Engineer: The target is the uncharacterized Escherichia coli protein YfcL: MIAEFESRILALIDGMVDHASDDELFASGYLRGHLTLAIAELESGDDHSAQAVHTTVSQSLEKAIGAGELSPRDQALVTDMWENLFQQASQQ

The starting antibody Fv, numbered sequentially along each chain, is: VH: QITLKESGPTLVKPTQTLTLTCTFSGFSDPRAAPFGSWIRQPPGKALEWLALIFGNKLTPNNPSLKSRLTVTKDTSKNQVVLTMTNMDPVDTATYYCARLSFLWYLDYWGQGTLVTVSS VL: DIQMTQSPSSLSTSVGDRVTITCRASQGNSSQLAWYQQKPGKAPKLLIYEASKLQSGVASRFSGSGSGTDFTFTISSLQPEDVATYFCQQIKSSPFTFGQGTKLEIK

Predicted structure:
């Protein structure tokens, strides 16, 4: 379930590579880092739902933004891409 | 051009902490500096991924080593630092830092530094 | 953990020959695979990314294919400077494991 959901997100990222701008490449690579950490955290717990992935990744992004890791422009870029990827991966 | 160089001790005694520094230069996109990774290779053996770093806090570590590894970044010095605790002779290896592209491939590597762990 | 098994472990062949090396993942792996070349005493060099895409500055005689669990790396016409160890890496799932390597020699 969780690994299957991760695979769908990674496939979506792969599908954009040939046409992605530098901003889109940055955002996708950055989001993979948050996703990798979130999946590792969730695999040790009981909740393996797609919603748990969304919550965990979104919280991880909020912490990074609160720590000043991203410019306001890059914050919007990453956040918008995450919501789009999650929505697409959730729609089978 | 992008260059990477590992620096630190070449000999460490068992139980000591290893600290290696990777110095990056030549990045045109400041968001890429440093998207990085640490990898090691014991003599005559396969490569082993140790850790990645993204931003200031994103350091996915190899689960088998995660309690021993800390990766930090100093953007003002263009440096990424690996700290590995409780070194053992089995940790003897060439340690590499590498640039992680936004596509998650290791497209530029440092020359490596051999770290020997012995009494 | 995803195990990466390369075949063959070593290969000796002639200049001009076609070389094929395979990498098998223990679990399904989309196109999240890279191929590296490592010459003795040197750091690895990225040749192929995303299973089939050629890295900038890499000779066109190198190619890659495959998806899922079975991946193939090919040198269309072996050159003397291609003597090295070749290995794959999966980057789908942590830990991001490498294959054990294929040592390529010229007879």

Analyst: All structures and binding outcomes here are computed predictions, not measurements.

Engineer: Does VH R31W+F35L strengthen the binder's hold on the target?

Analyst: No, predicted binding gets far weaker. In the parent sequence, VH R31 forms salt bridges with target D23 and D74, while VH F35 rests against target G29 and Y30. The variant cannot be placed reliably. Losing the charge, the ring or both may be responsible.

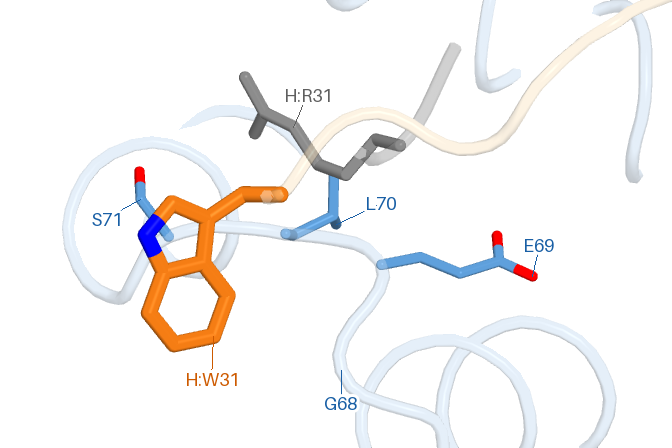
VH R31W near target E69 and L70, with the old binder overlaid on the new pose, the old side chain gray, the new one orange and target residues blue. Throughout, dashed lines are the polar contacts of just the one model drawn; a bond that most other predictions lack is treated as absent in the text.

Engineer: Would ordering VH L58Q + VL K92I give me a better binder?

Analyst: No, a predicted equivalent. VH L58 lies against target Y30, H34 and L37, whereas glutamine only grazes L37. VL I92 gives up lysine's hydrogen bond to target S7. New contacts from VH K57 and T59 may compensate.

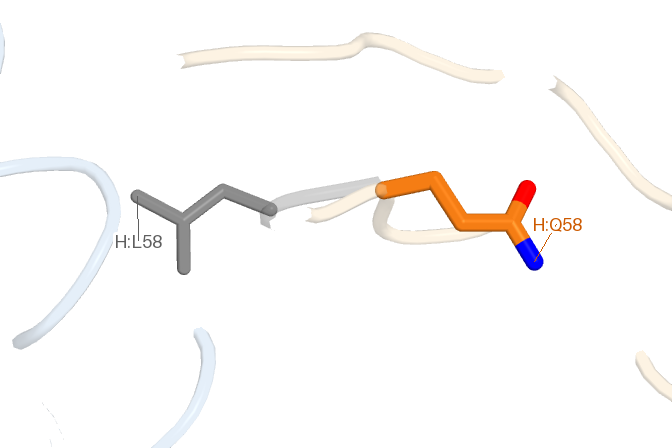
VH L58Q, with the old binder overlaid on the new pose.

Engineer: Would VH P34M + VL Q32Y be a gain or a loss for binding?

Analyst: A predicted gain, and this becomes the parent sequence. In CDR-H1, VH M34 reaches target F26 and E69, where proline has no stable contact. In CDR-L1, VL Y32 trades glutamine's hydrogen bonds with target D14 and R32 for packing against target L10 and a hydrogen bond to its backbone. Either larger side chain may help by burying nonpolar surface.

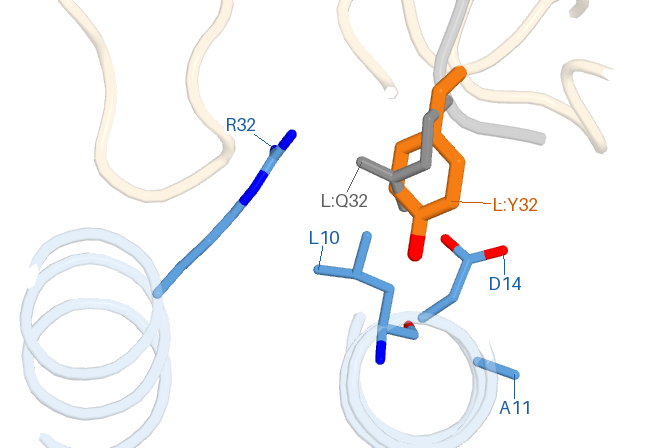
VL Q32Y with target L10, A11, D14 and R32.

Engineer: Can you tell me whether VH G55H makes this a weaker binder?

Analyst: Yes, probably weaker, by prediction. In CDR-H2, glycine only brushes target Y30 and E69. Histidine hydrogen-bonds to E69, but neighbouring VH N56 loses its backbone bond to that same residue, so the added bulk may disturb the loop.

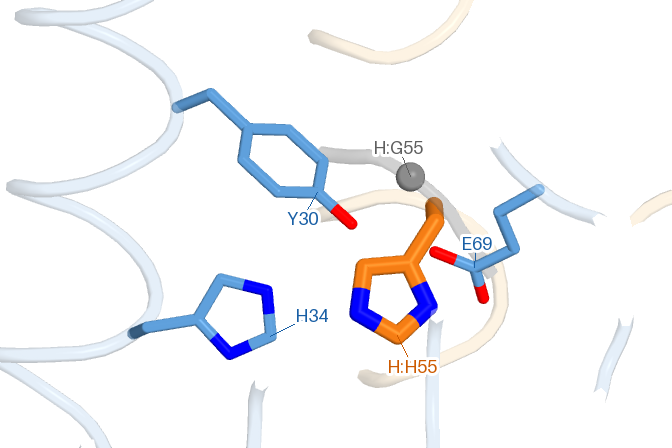
VH G55H with target Y30, H34 and E69.

Engineer: Does VH K57R+P60F strengthen binding?

Analyst: No, predicted binding stays roughly where it is. VH position 57 shifts from target L37 to K63, and VH F60 adds contact with target T36 and L37. Losses elsewhere, including the salt bridge from VL K53 to target D18, may offset that packing.

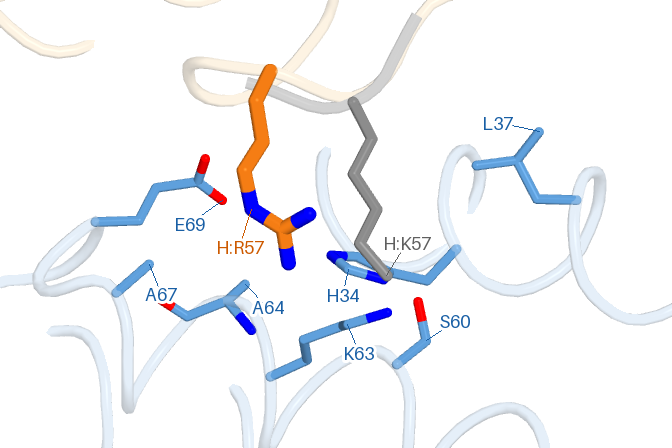
VH K57R with target H34, L37, K63 and E69.

Engineer: Would VH F102V+W104L give me a better binder than I have now?

Analyst: No, it is predicted to be far worse. In CDR-H3, VH F102 sits against target L25 and F26, while VH W104 covers target R32 and G33 and hydrogen-bonds to the G29 backbone. Valine contacts target S28, G29 and R32 instead, and leucine, lacking tryptophan's NH donor, keeps only R32. This helix seems to suit broad aromatic side chains, though neither change is isolated.

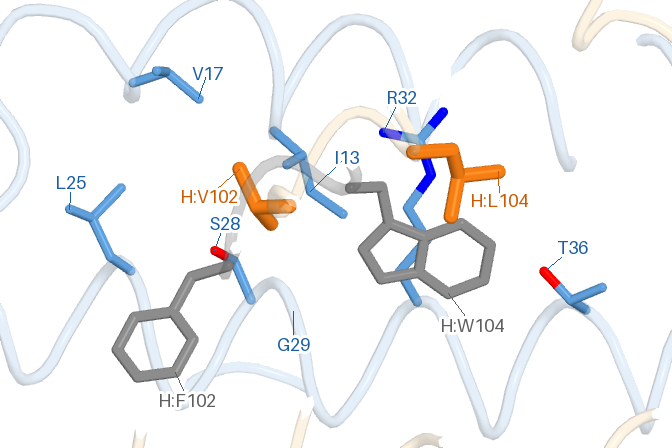
VH F102V+W104L with target L25, S28, G29 and R32.

Engineer: Would VH K57R alone be a gain or a loss?

Analyst: Neither, in the prediction. Lysine touches target L37, while arginine lies along target K63 and hydrogen-bonds to its backbone. The exchange brings no evident benefit.

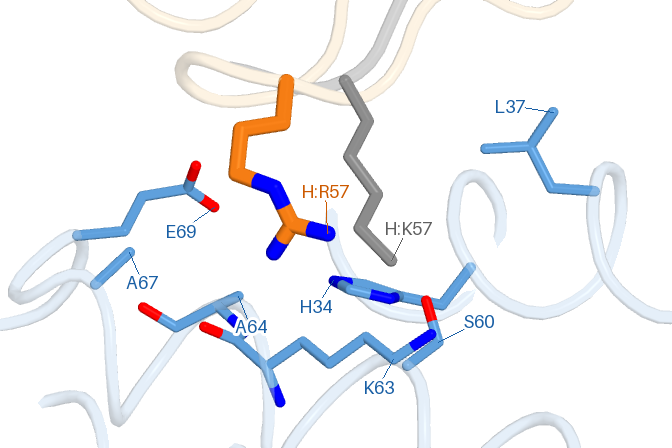
VH K57R with target L37, K63, A64 and A67.

Engineer: I wonder whether VH K57N+L103R makes the binder weaker.

Analyst: Yes, modelled binding is probably weaker. VH N57 loses lysine's contact with target L37. VH R103 retains leucine's contacts with target V17 and L25 and adds a salt bridge to D18. Placing a charge beside that nonpolar patch may cost more than the bridge returns, but either change could contribute.

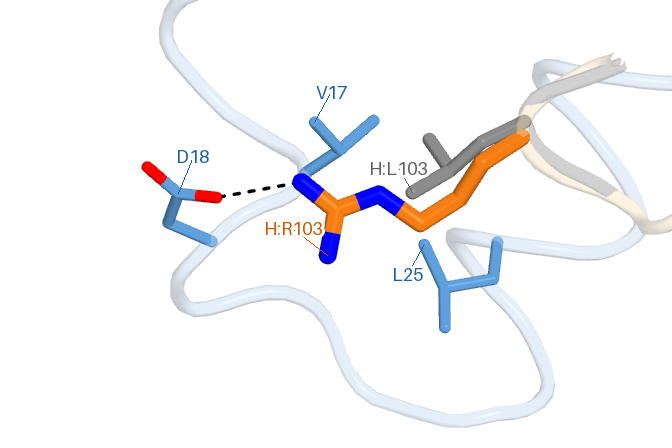
VH L103R with target V17, D18 and L25.

Engineer: Does VH L103A + VL I91Y tighten the hold on the target?

Analyst: No, computed binding is about the same. VH A103 is too short to reach target V17 and L25, while VL Y91 preserves the backbone hydrogen bond to target R32. New bonds, such as VL S31 to target D14, may make up for the lost packing.

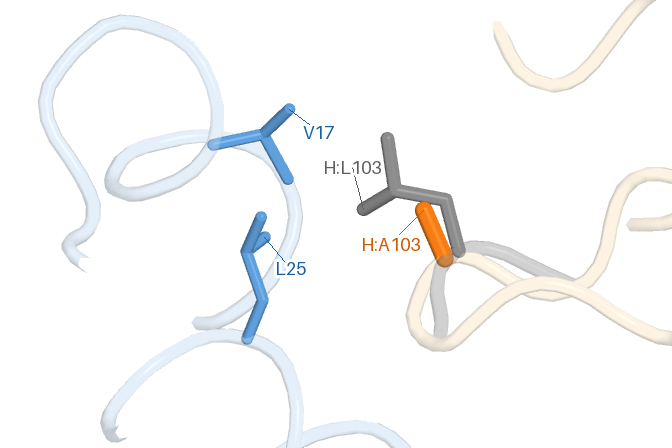
VH L103A with target V17 and L25.

Engineer: Would ordering VH L103R + VL P95S get me a better binder?

Analyst: No, probably a worse one, as modelled. VH R103 again pairs with target D18, this time losing L25. VL position 95 has no consistent target contact before or after, although replacing proline could loosen CDR-L3. Both trials containing VH L103R lean worse, which casts suspicion on it without isolating it.

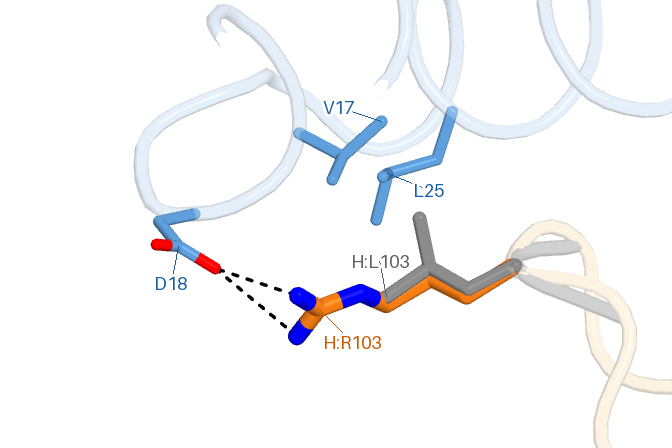
VH L103R beside target V17, D18 and L25.

Engineer: Is VH W104E + VL F96D a gain or a loss?

Analyst: A large predicted loss. In the parent sequence, VH W104 engages target G29, R32 and G33, and VL F96 skims R32. With both rings replaced by acids, no dependable binding geometry emerges. The target's nearby arginine is apparently not enough to pay for lost packing and two charges drawn away from water.

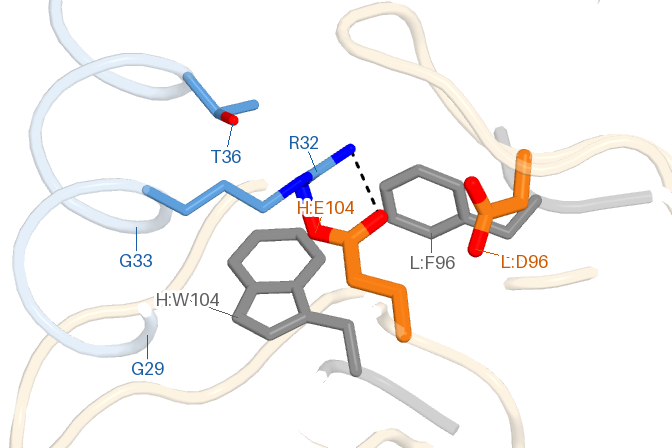
VH W104E + VL F96D with target G29, R32, G33 and T36.

Engineer: Can you say whether VL I91Q weakens binding?

Analyst: It is predicted to be no weaker, just equivalent. Both residues hydrogen-bond to target R32 through their backbone, which plausibly explains why the side chain can vary.

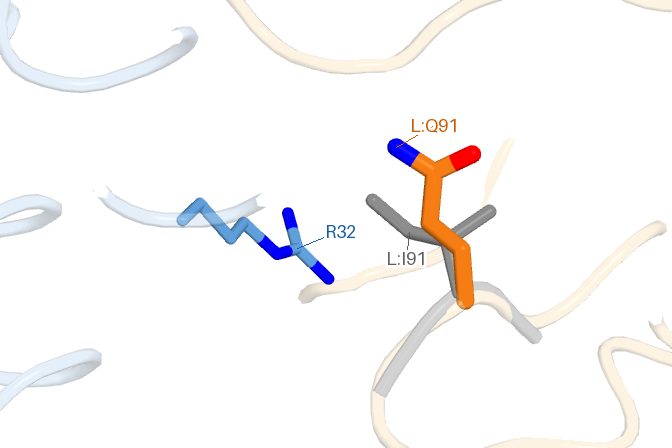
VL I91Q with target R32.

Engineer: Does VH N56D + VL K92Y strengthen the hold?

Analyst: Yes, predicted binding strengthens slightly, and both changes join the parent sequence. VL Y92 hydrogen-bonds to target S7 as lysine does, and adds packing against target L10 and a backbone bond to R32. VH D56 keeps the backbone bond to target E69 but brings two negative charges together. The tyrosine's contacts look more favorable, though the trial cannot separate the two changes.

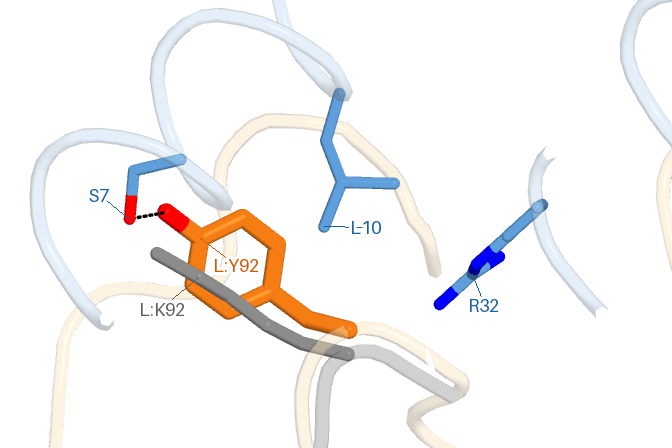
VL K92Y with target S7, L10 and R32.

Engineer: Would VH K57L + VL K53E be a better binder to order?

Analyst: No, it is expected to be equivalent. VH L57 gives up lysine's contacts with target H34 and L37, which VH L58 picks up. VL E53 loses the salt bridge to target D18, so that pairing appears dispensable in this combination.

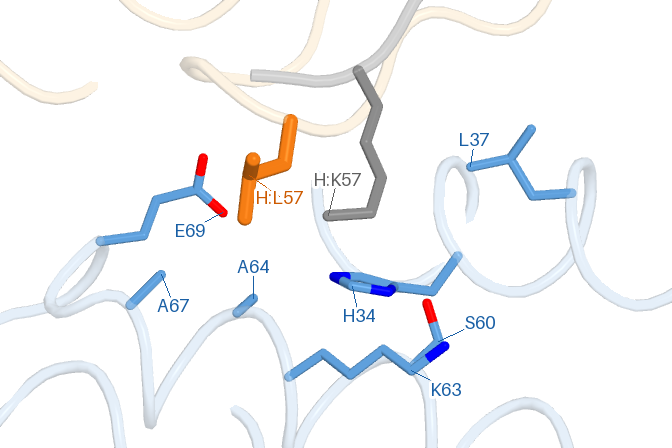
VH K57L with target H34, L37, K63 and A67.

Engineer: Would VL E50M be a gain or a loss?

Analyst: A slight predicted gain, and it is carried forward. In CDR-L2, glutamate touches target V17 but sits near the acidic D14 and D18. Neutral methionine rests against target D14, and VL K53 gains contact with target V17. Relief of charge repulsion is a likely explanation.

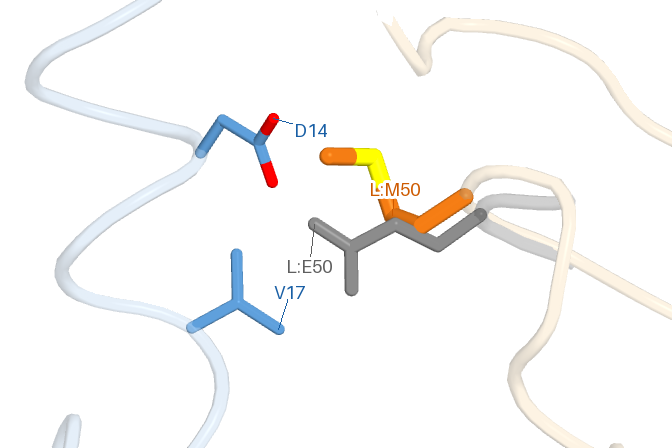
VL E50M with target D14 and V17.

Engineer: Which design is best overall?

Analyst: The one carrying VH P34M+N56D and VL Q32Y+E50M+K92Y, which has a confidently modelled interface and is predicted to bind far better than the start: VH: QITLKESGPTLVKPTQTLTLTCTFSGFSDPRAAMFGSWIRQPPGKALEWLALIFGDKLTPNNPSLKSRLTVTKDTSKNQVVLTMTNMDPVDTATYYCARLSFLWYLDYWGQGTLVTVSS VL: DIQMTQSPSSLSTSVGDRVTITCRASQGNSSYLAWYQQKPGKAPKLLIYMASKLQSGVASRFSGSGSGTDFTFTISSLQPEDVATYFCQQIYSSPFTFGQGTKLEIK

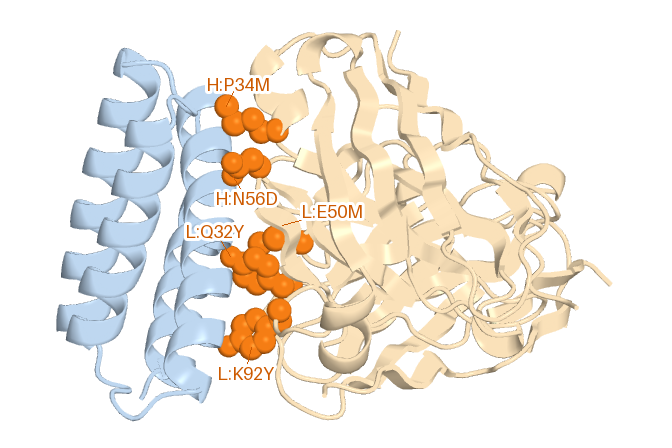
The final complex, with the target pale blue, the binder pale orange and side chains that differ from the start as orange spheres.

Engineer: What does this target want from a binder?

Analyst: The predictions favor aromatic side chains at VH 35, 102 and 104 against the target helix from L25 to G33, with VH R31 pairing with target D23 and D74. Around that core, they favor methionine at VH 34 beside target F26, and tyrosines at VL 32 and 92 that cover target L10 while making hydrogen bonds. These preferences all rest on paired changes. A single change supports neutral methionine at VL 50, beside target D14.

VH 57 and VL 91 tolerate several side chains. The predictions argue against shrinking or charging the aromatic core and against an acid at VL 50, and probably against histidine at VH 55 and arginine at VH 103, even though each of those two adds a polar contact.